The starting design, a 77-residue minibinder, lay with its third strand along a strand of its target, an archaeal TNase-like domain-containing protein. All structures and binding effects described here were computed rather than measured, and may be mistaken.

Target sequence: MDGDTIVISDERVRLVGIDTPELHPTPEPGALEAKQFVEELCFGKEVGLDVDDLEPKDKYGRTLAIVYVNMDNSWVNLNAELLRVGLAEILYIPPSEFNPYRWLESEN

Starting binder: QPENTVLAVVHVEAPPREIGGRRFRMYSNKRMWLARNATTAELTRQVRRAFPDLDVIGVVIKVRGRVVLKFPMPRRQ

The predicted pose of the binder on its target:
Amino acid sequence: MDGDTIVISDERVRLVGIDTPELHPTPEPGALEAKQFVEELCFGKEVGLDVDDLEPKDKYGRTLAIVYVNMDNSWVNLNAELLRVGLAEILYIPPSEFNPYRWLESEN
Amino acid sequence: QPENTVLAVVHVEAPPREIGGRRFRMYSNKRMWLARNATTAELTRQVRRAFPDLDVIGVVIKVRGRVVLKFPMPRRQ
Repeated sequence: MDGDTIVISDERVRLVGIDTPELHPTPEPGALEAKQFVEELCFGKEVGLDVDDLEPKDKYGRTLAIVYVNMDNSWVNLNAELLRVGLAEILYIPPSEFNPYRWLESEN
Repeated sequence: QPENTVLAVVHVEAPPREIGGRRFRMYSNKRMWLARNATTAELTRQVRRAFPDLDVIGVVIKVRGRVVLKFPMPRRQ
């Protein structure tokens, strides 16, 4: 798994609208950091998936979604957090109901 | 350390919930000590006790990162 593909329960989830460095076959710079960031934020937390209504699954069967993590009664958009901390880049592929450029405009 | 138990990560799914006008598929997880030969009925009771604020509909139990059990929750009320 890399930082933009995670397993929640037994479901493979692709973080829609972003791209992290590739972990395999050899980790690109930042790949391990992105993976670790996602794992640390999600473990033991309540998580909500907002599945892309226009393209719910990709051709590999991964669920395309925004992942929200509940941190101290506040829902944090994980896809956007990876962009904010510099561990992911925008990857906007229509059709999608989500526009990741809007996440950059919504500073706190 | 508890005898006859194993440390697991219990992943649960709950029905979608509306937050800020959008519907989210809901998940949570907890690290739990589980009896090695717990029945599904016993596990059901433990899961409901561990996640009292969620209407759990599905359970995936992992030990050392591997799925060892997956089951739907029985409906109630």

Backbone hydrogen bonds joined binder R25 and Y27 to target L49 and V47, as in a shared β-sheet. Around this seam, binder side chains met the target's acidic D10, E11, E46 and D50 and its aromatic F43, Y68 and W75. Each mutant of the binder was compared with the template, the best design up to that point, beginning with this one.

The first mutant combined L54F and K70R. L54, in a loop, had grazed target E46, while K70, on the fifth strand, had packed against target D10 and formed a salt bridge with it. Against the template, the mutant was predicted to lose heavily on affinity, and no reliable pose emerged. Arginine preserves the charge, so the cause may have been its broader tip or the bulk of the phenylalanine.

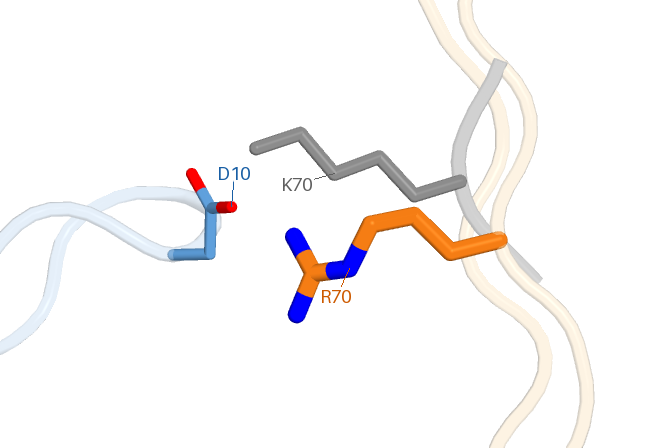
K70R beside target D10, laid onto the template's pose, with the old side chain gray, the new one orange and target residues blue. Only one of the repeated predictions is pictured each time, with dashes for its possible hydrogen bonds; the text counts only contacts that most of the models share.

V9I was paired with R25V. On the first strand, V9 had rested on target F43. Besides its backbone bond, R25 had made a salt bridge to target E11 and packed on V51. The pair was expected to weaken binding greatly, and the complex could not be modelled with confidence. Valine cannot pair with a carboxylate, a plausible cost, although the larger isoleucine may have contributed.

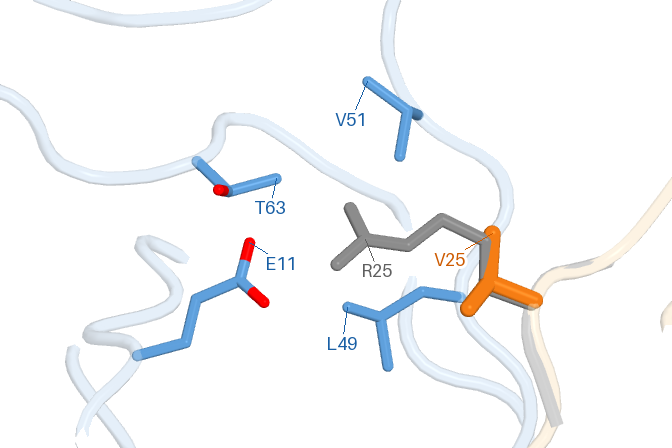
R25V with target E11, L49, V51 and T63.

H11N and R31S altered a first-strand histidine that had packed on target S9 and a third-strand arginine that had lain against target F43. The mutant's predicted grip loosened sharply, leaving its placement uncertain. Arginine can cover an aromatic ring with its long chain and flat tip, and serine was probably too short to do so. The share due to H11N was unknown.

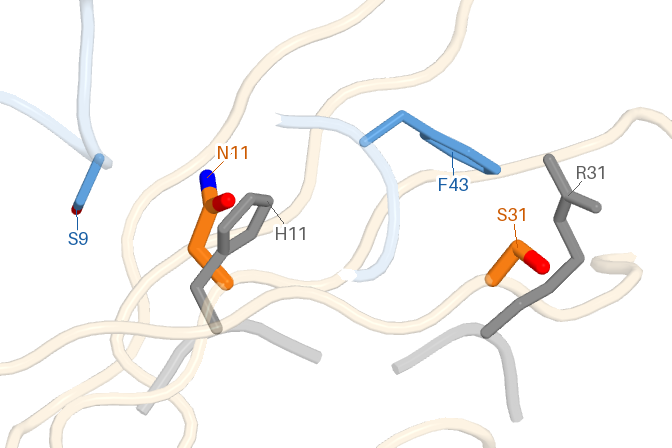
R31S and H11N with target S9 and F43.

R23H and R31Y both fell on the third strand, where R23 had only brushed target L49 and D50, and R31 had packed on F43. Modelled binding deteriorated severely, with no trustworthy pose. If position 31 was responsible, a large aromatic ring was no substitute for a flexible cation, but the mutant had also given up a positive charge near target D50.

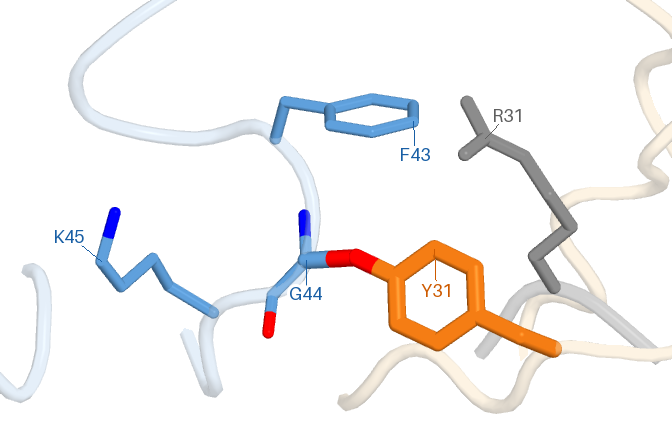
R31Y with target F43, G44 and K45.

Next came R22T with L54M. R22, on the third strand, had packed on target D50 and formed salt bridges with D50 and E97, while L54 had lightly touched E46. The mutant roughly tied with the template on predicted affinity and was not adopted. T22 still packed on D50, and M54 found no steady partner. The salt bridges seemed dispensable, perhaps because exposed ion pairs gain little over contact with water.

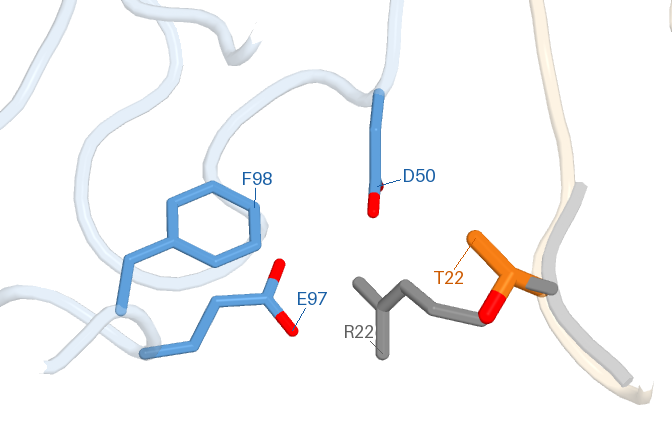
R22T with target D50, E97 and F98.

M26G and Y27E changed the middle of the paired strand. M26 had packed on target E46 and W75, and the side chain of Y27 had covered target I8, S9 and L49 while hydrogen bonding to E11. These mutations were expected to weaken binding drastically, and no dependable pose was found. Glycine removes a side chain and favors strands poorly, while glutamate would bring negative charge toward E11. Either could have undone the seam.

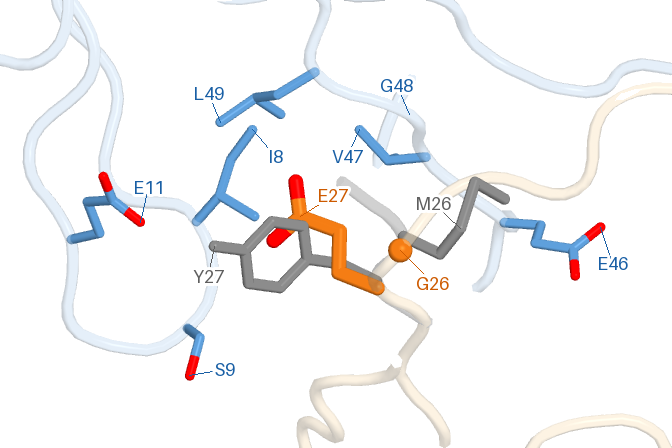
Y27E and M26G, laid onto the template's pose, with target I8, S9, E11, E46, V47, G48 and L49.

R22N and L54N placed small amides where the binder had bridged to target D50 and E97 and skimmed E46. The computed grip neither tightened nor loosened appreciably, and the template stayed. N22 scarcely reached D50, and N54 had no lasting contact, further suggesting that the original contacts at these positions contributed little.

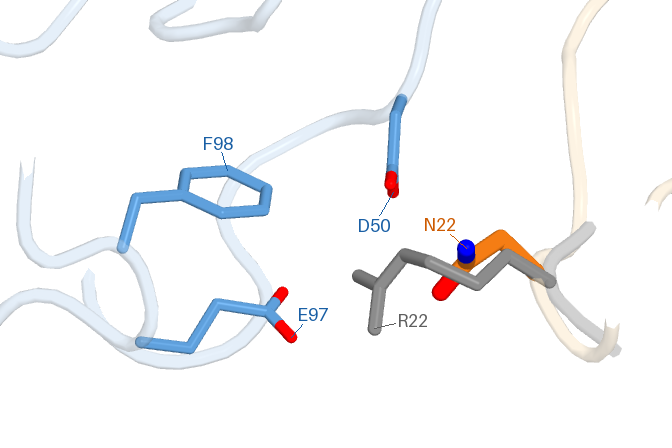
R22N with target D50, E97 and F98.

N29S was combined with K62L. N29, on the third strand, had packed on target G44 and hydrogen bonded to its backbone, while K62, on the fourth, had bonded to the backbone of target S9. Predicted binding fell steeply, and the binder had no convincing position. Leucine's side chain cannot hydrogen bond and serine has less reach than asparagine, so both links to the target's loops may have been lost.

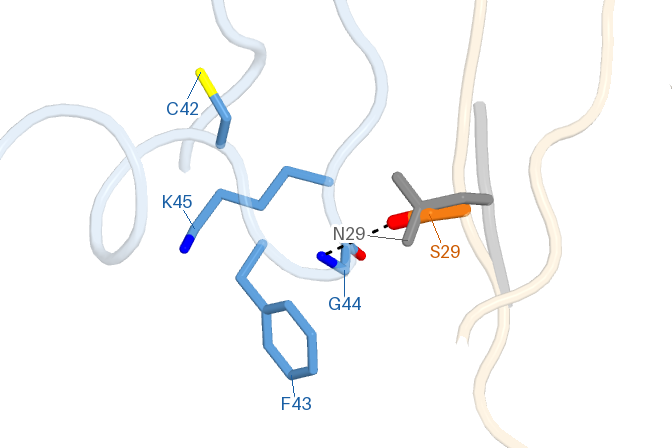
N29S with target C42, F43, G44 and K45.

F24L and M26L put leucines on one face of the paired strand. F24 had packed on target G48, D50 and Y68, and M26 on E46 and W75. This mutant won on predicted affinity and became the template. L24 kept the partners of the phenylalanine, whereas L26 only skirted target E46, V47, G48 and W75. Binder R22 now packed on target Y68 and hydrogen bonded to it. A smaller side chain at 24 may have let the strands settle together more comfortably, although neither mutation was tested alone.

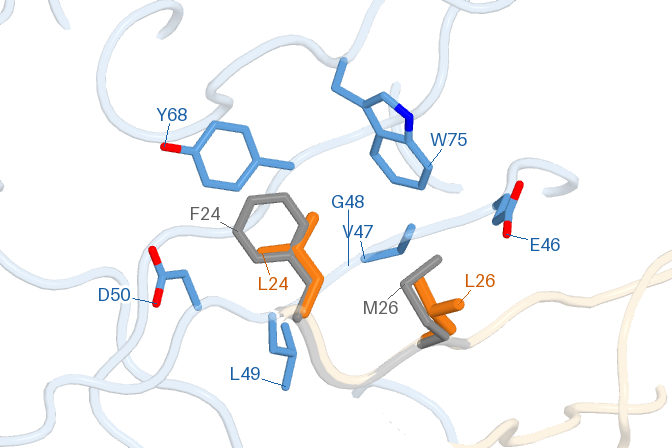
F24L and M26L with target E46, V47, G48, L49, D50, Y68 and W75.

On this template, R22F replaced the arginine that met target Y68, and V60L enlarged a fourth-strand valine that had packed on target D10. The pair was expected to weaken binding considerably. F22 made only glancing contact with D50 and Y68, while L60 remained on D10. Binder R25 lost its packing on target V51, and K62 its bond to S9. Since position 22 had earlier tolerated smaller residues, added bulk at either site was a plausible cause.

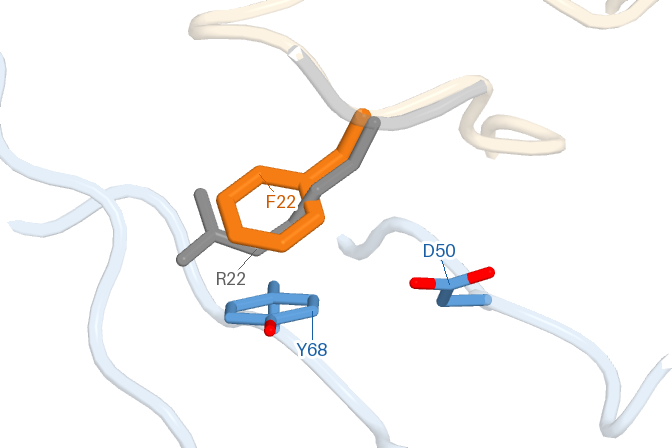
R22F with target D50 and Y68.

L24Q came with L54F. L24 had sat against target G48, D50 and Y68, and L54 at the fringe of E46. The predicted grip slackened greatly, and no credible pose remained. Burying a polar amide at 24 would probably be costly, but L54F had also appeared in an earlier mutant that fared badly.

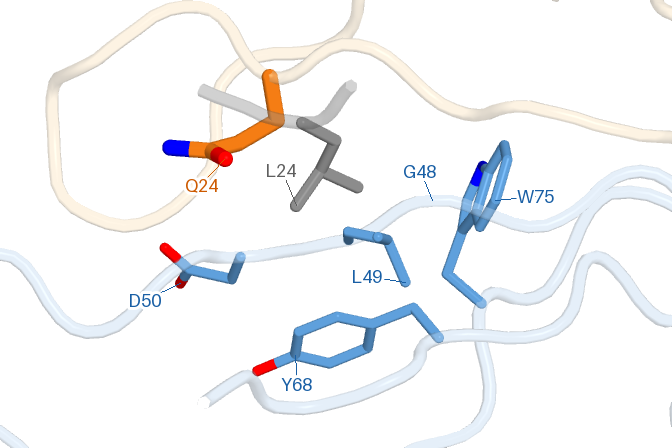
L24Q, laid onto the template's pose, with target G48, L49, D50, Y68 and W75.

V9I returned with R25K, again altering the valine on target F43 and the arginine that reached E11 and V51. Modelled binding deteriorated badly, without a well-defined complex. Lysine retained the charge, so the forked, hydrogen-bonding tip of arginine may have mattered. Alternatively, V9I could have accounted for both results.

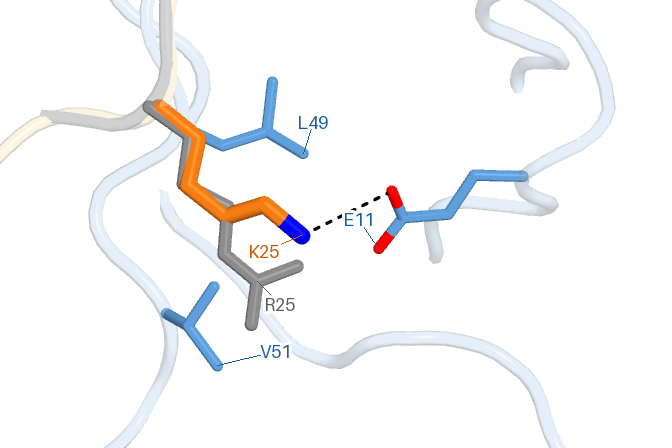
R25K with target E11, L49 and V51.

I19M and Y27F changed a second-strand isoleucine on target W75 and the tyrosine whose hydroxyl had bonded to target E11. The mutant lost to the template on predicted affinity. M19 still packed on W75, and F27 kept I8, L49 and the backbone bond to V47, but no longer engaged E11 or S9. Binder V9 left target F43, and R22 moved from Y68 to D53, E97 and F98. The missing hydroxyl was the likeliest explanation, though I19M was not excluded.

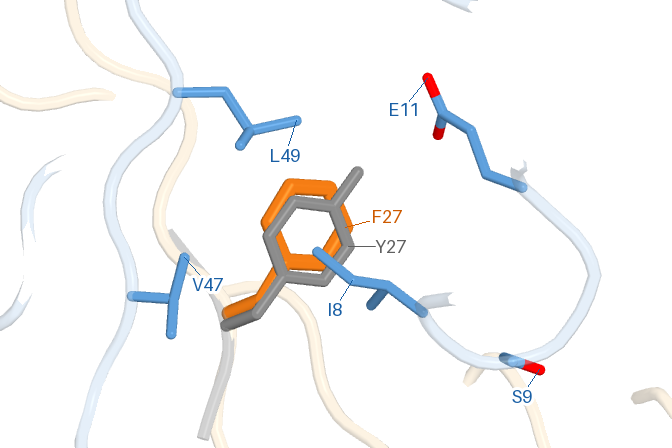
Y27F with target I8, S9, E11, V47 and L49.

S28N was joined to V60L. S28, on the paired strand, had made slight contact with target K45 and E46, and V60 had packed on D10. Binding was expected to be much weaker. N28 packed on E46, but L60 had no steady partner. Binder L24 gained target L49 and binder I57 met S9, while V9 lost F43 and R22 lost Y68. The binder appeared to have shifted, perhaps to accommodate one of the larger side chains.

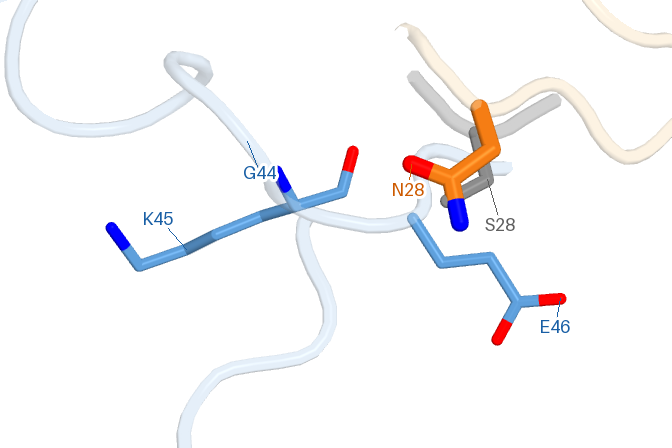
S28N with target G44, K45 and E46.

S28E and R31Y replaced the serine near target K45 and E46 and the arginine on F43. The computed grip loosened markedly, and the pose was left unresolved. Glutamate may have been repelled by E46 or simply been too large, and R31Y had already accompanied a severe loss.

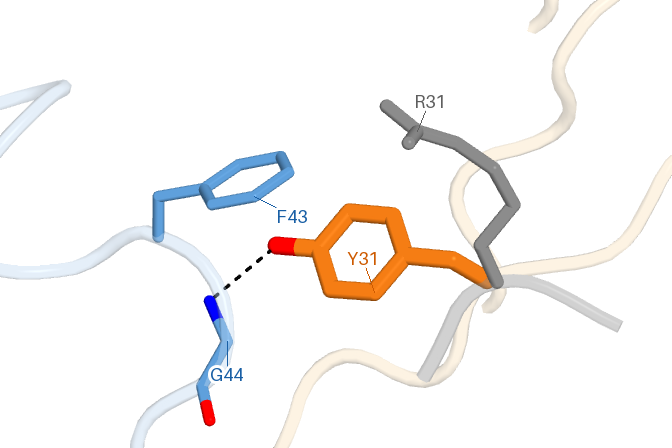
R31Y with target F43 and G44.

L24I and R25N altered neighbors that had packed on target G48, D50 and Y68 and engaged E11 and V51, respectively. Predicted binding declined steeply. I24 kept the same partners, but N25 retained only the backbone bond to L49. Binder R22 traded target Y68 for E97, while L26 and N29 gained packing on W75 and F43. Losing the arginine's salt bridge and packing seemed the likelier cause, consistent with the other replacements at 25.

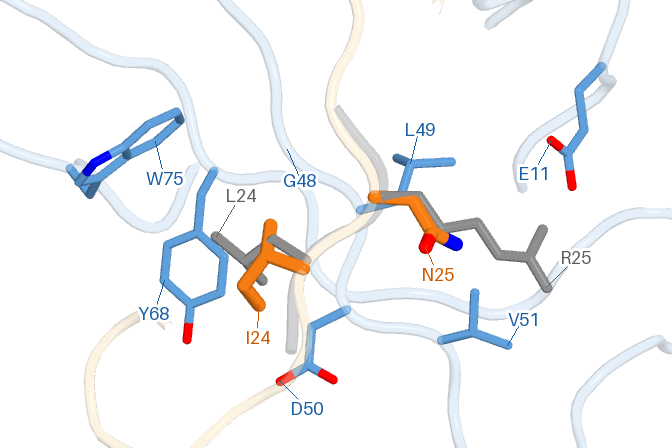
L24I and R25N with target E11, G48, L49, D50, V51, Y68 and W75.

L26M was combined with R64D. L26 had lain loosely over target E46, V47, G48 and W75, while R64, in a loop, had no steady target contact. The mutant beat the template on predicted affinity and replaced it. The restored M26 packed on E46 and W75, binder L24 gained target L49, and N29 gained a hydrogen bond to the backbone of target C42. Methionine's longer, flexible chain probably reached W75 better. D64 stayed clear of the target, so the contacts could not explain any part it played.

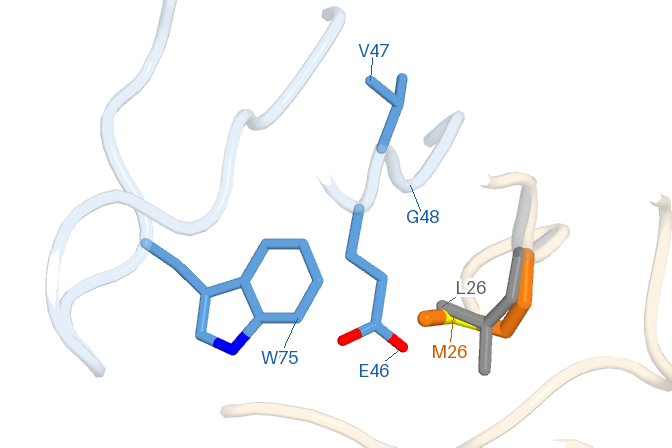
L26M with target E46, V47, G48 and W75.

This mutant was the best design overall. It differed from the start only by F24L and R64D, had a confidently modelled interface and was predicted to bind far better.

Final binder: QPENTVLAVVHVEAPPREIGGRRLRMYSNKRMWLARNATTAELTRQVRRAFPDLDVIGVVIKVDGRVVLKFPMPRRQ

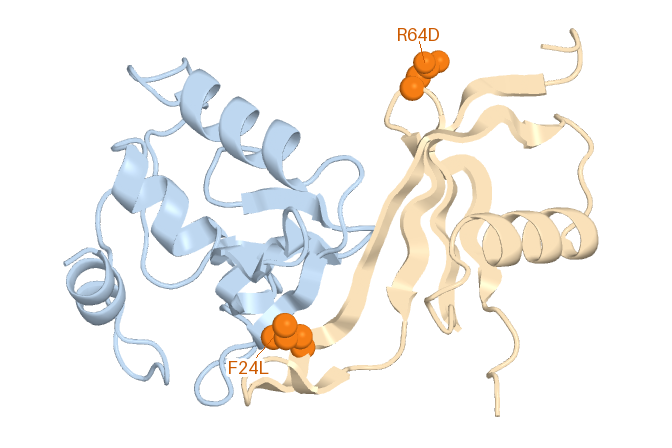
The final complex, with the target pale blue, the binder pale orange and the side chains that differ from the start as orange spheres.

The predictions favored a binder strand paired with target V47 and L49. On one face, they preferred leucine at binder position 24, over target G48 and Y68, and methionine at 26, reaching W75 alongside I19. On the other, they preferred arginine at 25 and tyrosine at 27, both bonding to target E11 while covering nonpolar surface. Around this core, the best design kept binder N29 and K62 bonded to the target's loop backbones, V9 and R31 on F43, H11 on S9, V60 and K70 at D10, and R17 paired with E46. Positions 22 and 54 accepted some nonaromatic replacements.

Because mutations came in pairs, the warnings remained inferences. The predictions argued against replacing R25, Y27 or R31, putting a polar residue at 24 or glycine at 26, enlarging positions 9, 28 or 60, and introducing phenylalanine at 22 or 54.